Refining a minibinder against an archaeal ASCH domain

The target is an ASCH domain-containing protein from a Thermoprotei archaeon, and the sequence used here may be just one domain of it. The binder is a 94-residue miniprotein. Every structure here is a computed model, and every statement about binding is inferred from those models without any measurement.

Target sequence: MIAMTGSDLKIIRLGKVLCIKKKYLKLIFSGKKTTTIRRGIIKPKHRRVYLHSGGKIVGELEIKSVKYLTVKDLTERDARKDGFENKEELLDGLKKFYPDLNEDDYITILEFKLVK

Starting binder sequence: MEEFLELLIEILQSNFEDLEYEASHDDDGNYEVDFYAEKEGEFLFITVIAKGNKFKVKVSKNYGEDYKELFRGEFPESEDLFEFVFNLIKEFKQ

The two are predicted to dock like this:
Amino acid sequence: MIAMTGSDLKIIRLGKVLCIKKKYLKLIFSGKKTTTIRRGIIKPKHRRVYLHSGGKIVGELEIKSVKYLTVKDLTERDARKDGFENKEELLDGLKKFYPDLNEDDYITILEFKLVK
Amino acid sequence: MEEFLELLIEILQSNFEDLEYEASHDDDGNYEVDFYAEKEGEFLFITVIAKGNKFKVKVSKNYGEDYKELFRGEFPESEDLFEFVFNLIKEFKQ
Repeated sequence: MIAMTGSDLKIIRLGKVLCIKKKYLKLIFSGKKTTTIRRGIIKPKHRRVYLHSGGKIVGELEIKSVKYLTVKDLTERDARKDGFENKEELLDGLKKFYPDLNEDDYITILEFKLVK
Repeated sequence: MEEFLELLIEILQSNFEDLEYEASHDDDGNYEVDFYAEKEGEFLFITVIAKGNKFKVKVSKNYGEDYKELFRGEFPESEDLFEFVFNLIKEFKQ
């Protein structure tokens, strides 16, 4: 969990590469997934990033927007844009990557468009 | 194990200003750190996973559409992991 209470917020700057698990690549290339959700406060340095999976650059994305919220503020629409049928499936997916995720944790939604 | 990867991140970033990373967990719940560095359009990717009492490591390079896996192995000792990763990045950036 990013500590939002008594310590510095850990702000992570996103460089030229965005890492996506292989199982989500088909959803990105088909257009069903136009966001990725990360724990913490992620600030992109660049508007264009390389799409990376499993050690391989497989495409390029354009960052369209950045939204900061908490886990409990996630909506059904957020889940669908992220490639899930509903909020429950999205939360299950997030907890697999962040097993200690709490409803009050800050998250970042990065919205993107596939460039190539 | 995870604490060492957190320390590794801090040390590597203090020594390599443009080094980037992402930390999460893999599908089996193991702590995973993915480092990348870039030089003149070439990317070095280093994945480190803390599994049990050892560190699993995968290294690759990407240049344009060219991809090559450079290393896949394990390190039981954190100092061996550190030396491997540190020297790898250092040589890449030279």

The site on the target is built mainly from strands and their adjoining loops. Val17, Cys19, Tyr50, His52 and Ile57 offer a largely nonpolar surface beside the loop at Gly54 and Gly55, while Phe97, Tyr98 and Pro99 form a second patch. Positive charges are plentiful, including Lys16, Lys21, Lys23, Arg38, Lys45 and Lys56. The binder meets this surface with its own strands and one loop. Each variant is made from the current lead, initially the starting design, and compared with it. All edits are to the binder.

The first variant is E38N. Glu38, on the binder's second strand, forms a salt bridge with target Lys16. Predicted binding is greatly reduced, and the starting design stays the lead. Asn38 only grazes Lys16, and the bridge from binder Glu20 to target Lys45 also disappears. Asparagine is shorter and uncharged, so it probably lacks both the reach and the attraction needed to hold the lysine.

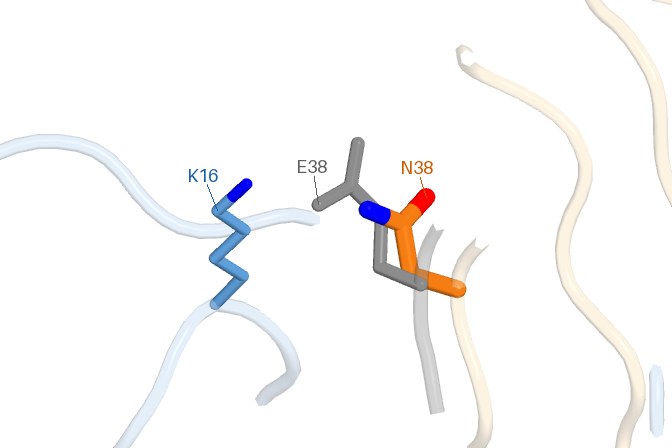
Close-up of E38N with target Lys16, showing the old side chain in gray, the new one in orange and the target in blue. The close-ups each come from a single predicted structure, whose polar contacts are dashed; the text goes by what most predictions agree on, which may be fewer bonds.

E22Q changes a glutamate on the first strand that forms a salt bridge with target Arg38. This variant ranks higher and becomes the current lead. Gln22 still hydrogen bonds to Arg38, and it also rests against target Cys19 and hydrogen bonds to the backbone of Val17 and Cys19. Nearby, binder Ser24 gains a hydrogen bond to target Lys21. An amide can donate hydrogen bonds as well as accept them, which may suit this stretch of backbone well enough to outweigh the lost charge.

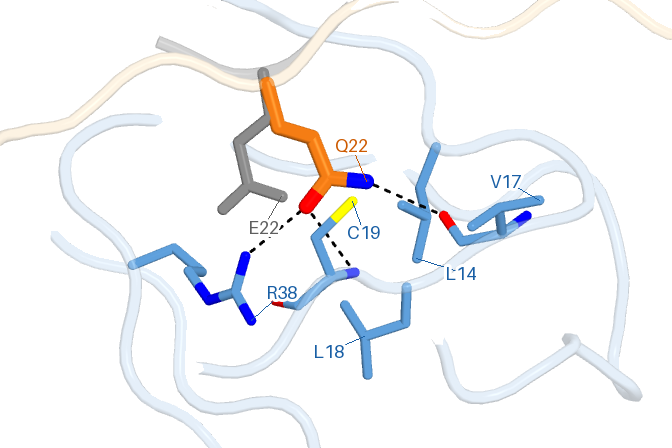
Close-up of E22Q with target Leu14, Val17, Leu18, Cys19 and Arg38.

T47I replaces a threonine on the third strand that has no lasting contact with the target. The edit is predicted to be helpful, and it joins E22Q in the lead. Ile47 lies against target Gly54. Isoleucine keeps the branched shape that suits a strand while reaching farther, and it probably covers surface that the glycine, having no side chain, leaves open.

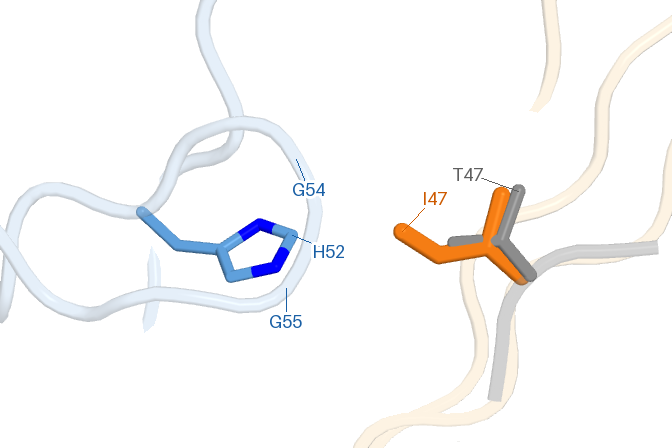
Close-up of T47I with target His52, Gly54 and Gly55.

Y36M/N62W/Y67N alters three strands at once. Binder Tyr36 touches target Val17 and hydrogen bonds to the backbone of Lys16 and Val17. Binder Asn62 hydrogen bonds to the backbone of Gly55 and Ile57 and touches Lys56 and Ile57, while binder Tyr67 lies over Gly55 and Lys56. The combination is computed to be unfavorable and is dropped. Met36 contacts target Val17 and Cys19, and Trp62 contacts Tyr50 and Ile57, but neither keeps the backbone hydrogen bonds. Asn67 touches Lys56 and makes its own bond to the Ile57 backbone. The added nonpolar contact apparently fails to repay the lost polar anchors, though no single edit can be blamed.

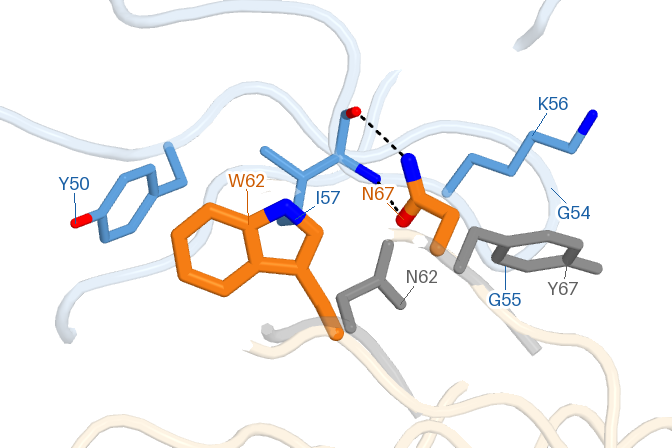
Close-up of N62W and Y67N with target Tyr50, Gly54, Gly55, Lys56 and Ile57.

Next comes Q22L/D34N/F45M. Binder Gln22 engages target Cys19 and Arg38, Asp34 on the second strand just brushes Cys19 and His52, and Phe45 on the third sits among Val17, His52, Gly55 and Ile57. The variant ranks far lower, so the lead is retained. Leu22 still touches Cys19 but loses the hydrogen bonds, Asn34 stays marginal, and Met45 reaches the same residues as the phenylalanine. Binder Ser60 no longer rests against target Gly55. The missing bonds at position 22 and the exchange of a rigid ring for a flexible chain are both plausible causes.

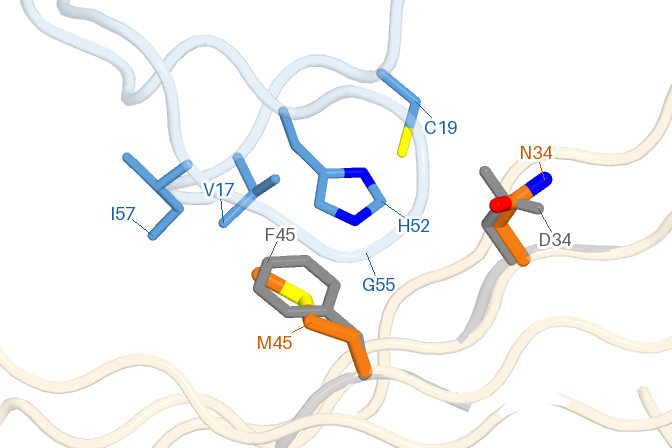
Close-up of F45M and D34N with target Val17, Cys19, His52, Gly55 and Ile57.

F82Y adds a hydroxyl to a residue in the binder's second helix that does not engage the target. Predicted binding is essentially unchanged, and the edit is not kept. Tyr82 also stays clear of the target, so its hydroxyl has no partner there.

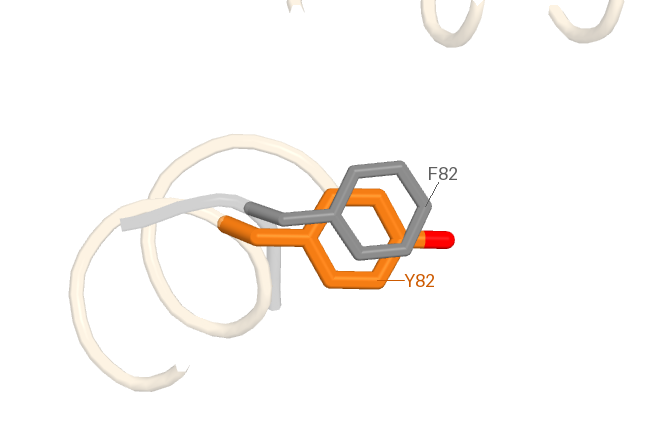
Close-up of F82Y, with no target residue near enough to be drawn.

Y21F removes a hydroxyl from the first strand, where Tyr21 makes no persistent target contact. The edit is predicted to be harmless but brings no gain, so the lead keeps its tyrosine. Phe21 forms no regular contact either. Neighboring side chains on a strand point in opposite directions, which may explain why this position contributes so little while positions 20 and 22 both reach the site.

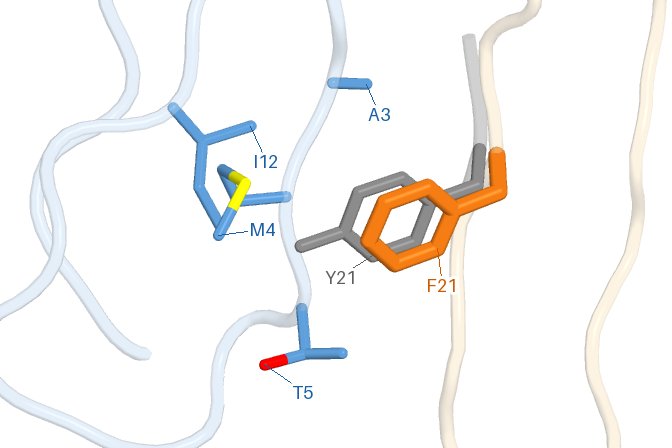
Close-up of Y21F with target Ala3, Met4, Thr5 and Ile12.

Q22E/E38F/Y67A restores the original glutamate in place of the glutamine that bonds to target Cys19 and Arg38. It also replaces binder Glu38, the partner of target Lys16, and binder Tyr67, which covers Gly55 and Lys56. Together these edits are expected to hurt severely, and they are discarded. The model cannot place the binder reliably, so no new contacts can be read. The result agrees with the earlier single edits that favor Gln22 and Glu38, but the cost of shrinking Tyr67 cannot be separated out.

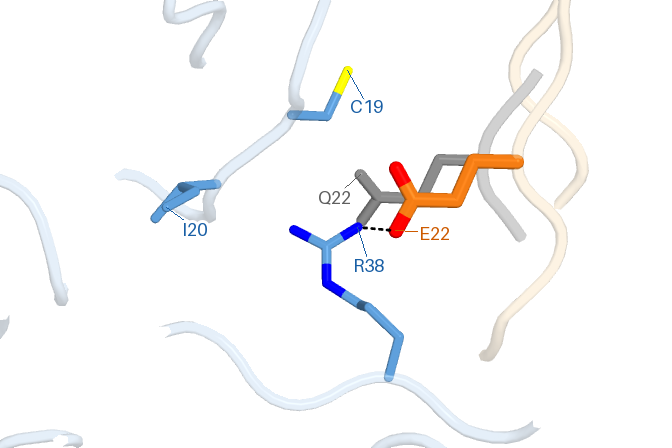
Close-up of Q22E with target Cys19, Ile20 and Arg38.

F45S puts a small polar side chain in place of the ring that contacts target Val17, His52, Gly55 and Ile57. Predicted binding is reduced, and Phe45 stays. Ser45 makes only glancing contact with His52 and Gly55. Binder Tyr36 now touches target His52 but loses its bond to the Val17 backbone, binder Ser60 stops resting on Gly55, and binder Glu20 gains a bond to the Lys16 backbone. These adjustments apparently cannot replace the nonpolar surface that the ring buries.

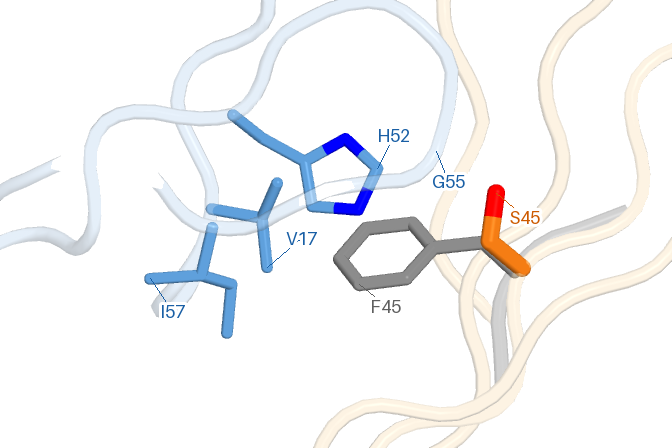
Close-up of F45S with target Val17, His52, Gly55 and Ile57.

Q22E/S24M/I47T reverses both accepted edits, at Gln22 beside target Cys19 and Arg38 and at Ile47 beside Gly54. It also changes binder Ser24, a loop residue hydrogen bonded to target Lys21. This variant ranks lower and is set aside. Glu22 regains its salt bridge to Arg38 and keeps the Cys19 contacts, while Thr47 loses touch with the target. Met24 spreads across target Lys21, Arg38, Phe97 and Tyr98. The two reversals could account for the decline, so the worth of the methionine remains unknown.

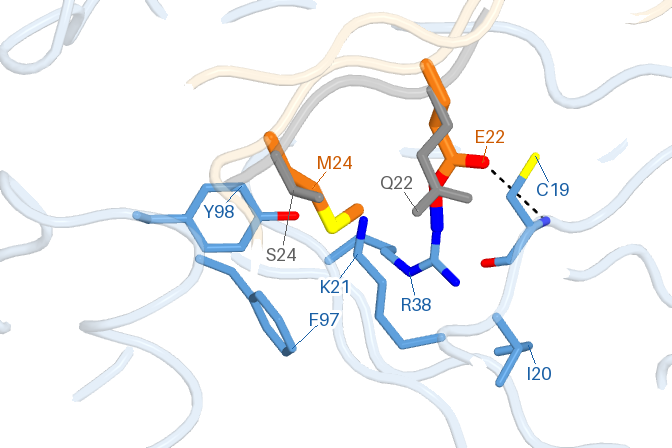
Close-up of Q22E and S24M with target Cys19, Ile20, Lys21, Arg38, Phe97 and Tyr98.

E20A shortens a first-strand glutamate that forms a salt bridge with target Lys45. The variant ranks about level with the current lead, which is kept. Ala20 has no lasting target contact, so this bridge seems dispensable, unlike the one from binder Glu38. A salt bridge exposed to water can be worth little, although the contacts alone do not explain why these two differ.

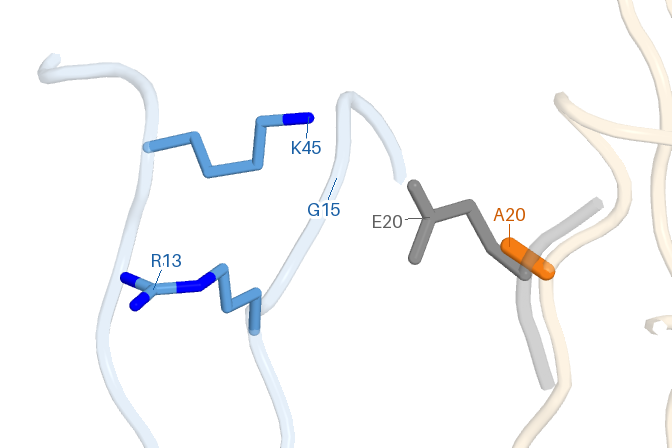
Close-up of E20A with target Arg13, Gly15 and Lys45.

F45H offers a different ring to target Val17, His52, Gly55 and Ile57, the residues around binder Phe45. It is computed to be strongly unfavorable and is not adopted. No dependable binding arrangement emerges. Histidine is smaller and more polar than phenylalanine, and together with the serine result this suggests that the position needs a large nonpolar group. Why histidine fares worse than serine is unclear.

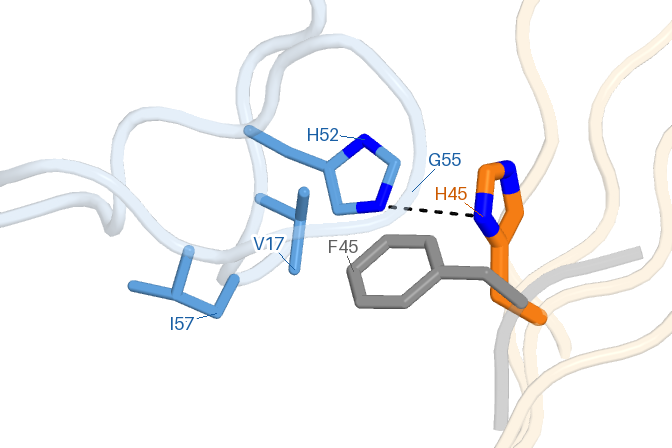
Close-up of F45H with target Val17, His52, Gly55 and Ile57.

N62R changes the fourth-strand asparagine that hydrogen bonds to the backbone of target Gly55 and Ile57. Predicted binding is sharply reduced, leaving the lead as it is. The binder's position in the model becomes uncertain. Arginine probably cannot reproduce the short amide's bonding geometry, and it would bring a positive charge close to target Lys56.

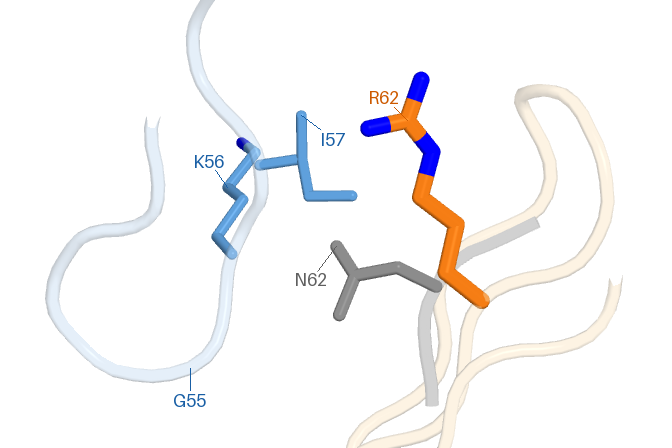
Close-up of N62R with target Gly55, Lys56 and Ile57.

In Q22W/F43S/K58S, one edit replaces the glutamine bonded to target Cys19 and Arg38. Another removes binder Phe43, which lies against target Lys16, Val17, Tyr50 and Ile57, and the third removes binder Lys58, which bonds to the Gly54 backbone. The set is predicted to be very harmful and is rejected. It yields no trustworthy model of the complex. Crowding by tryptophan, a gap left by the phenylalanine and a lost backbone bond could each contribute.

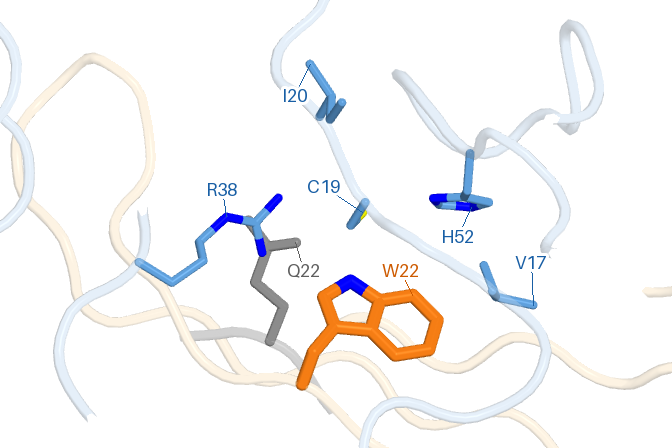
Close-up of Q22W with target Val17, Cys19, Ile20, Arg38 and His52.

N62P returns to the asparagine that holds the backbone of target Gly55 and Ile57 and touches Lys56. This variant ranks far below the lead, so Asn62 remains. Again the model finds no convincing placement. Proline has no side-chain group for hydrogen bonding and can distort a strand. Tryptophan, arginine and proline all lack asparagine's compact amide, which points to its backbone bonds as the likely requirement.

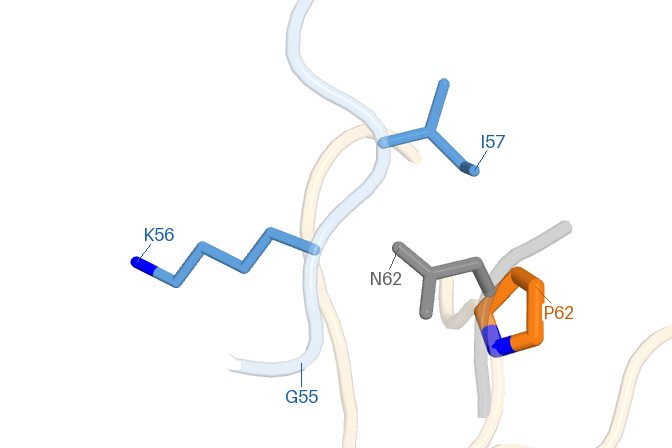
Close-up of N62P with target Gly55, Lys56 and Ile57.

S24P/S78F/F82Y changes the loop serine that bonds to target Lys21, along with two residues of the second helix that do not engage the target. Predicted binding is improved, and all three edits enter the lead. Pro24 gives up the Lys21 bond and settles against target Phe97 and Tyr98, while Phe78 and Tyr82 stay out of the interface. Proline often fits well against aromatic rings and may also steady the loop carrying binder His25. It is the likeliest source of the gain, since F82Y alone makes no difference, but neither S24P nor S78F is tested separately.

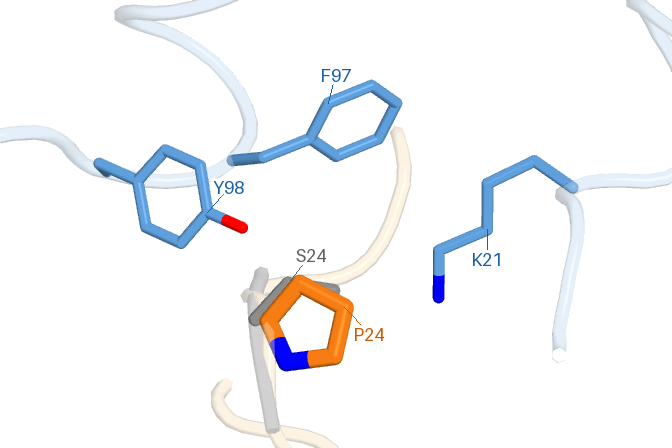
Close-up of S24P with target Lys21, Phe97 and Tyr98.

That variant is the best design overall. It carries E22Q/S24P/T47I/S78F/F82Y, ranks far higher than the starting design and has a confidently predicted interface.

Final binder sequence: MEEFLELLIEILQSNFEDLEYQAPHDDDGNYEVDFYAEKEGEFLFIIVIAKGNKFKVKVSKNYGEDYKELFRGEFPEFEDLYEFVFNLIKEFKQ

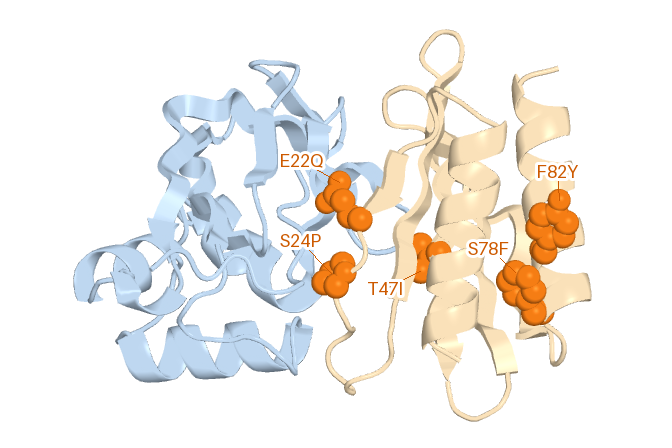
The whole final complex, with the target in pale blue, the binder in pale orange and the side chains that differ from the start as orange spheres.

For this target, the predictions favor a nonpolar center bordered by well-placed polar groups. The center calls for phenylalanine at binder position 45, over target Val17, His52 and Ile57, and isoleucine at 47, against Gly54. Binder Phe43, Tyr36 and Tyr67 extend this surface, though they are changed only in combinations. Around it, the models prefer glutamine at 22 for target Cys19 and Arg38, asparagine at 62 for the Gly55 and Ile57 backbone, and glutamate at 38 for Lys16. At the second patch, binder His25 bonds to the target Phe97 backbone, and a neighboring proline at 24 appears to suit Phe97 and Tyr98.

The changes the predictions disfavor are small or polar side chains at binder position 45, arginine or proline at 62, loss of the acid at 38, and combinations that trade backbone hydrogen bonds for nonpolar bulk. Binder positions 20, 21 and 82 tolerate the substitutions tried. Although the site is rich in positive charge, the computed value of an acid depends on where it sits: it matters greatly at 38, is dispensable at 20, and does less well than a neutral amide at 22.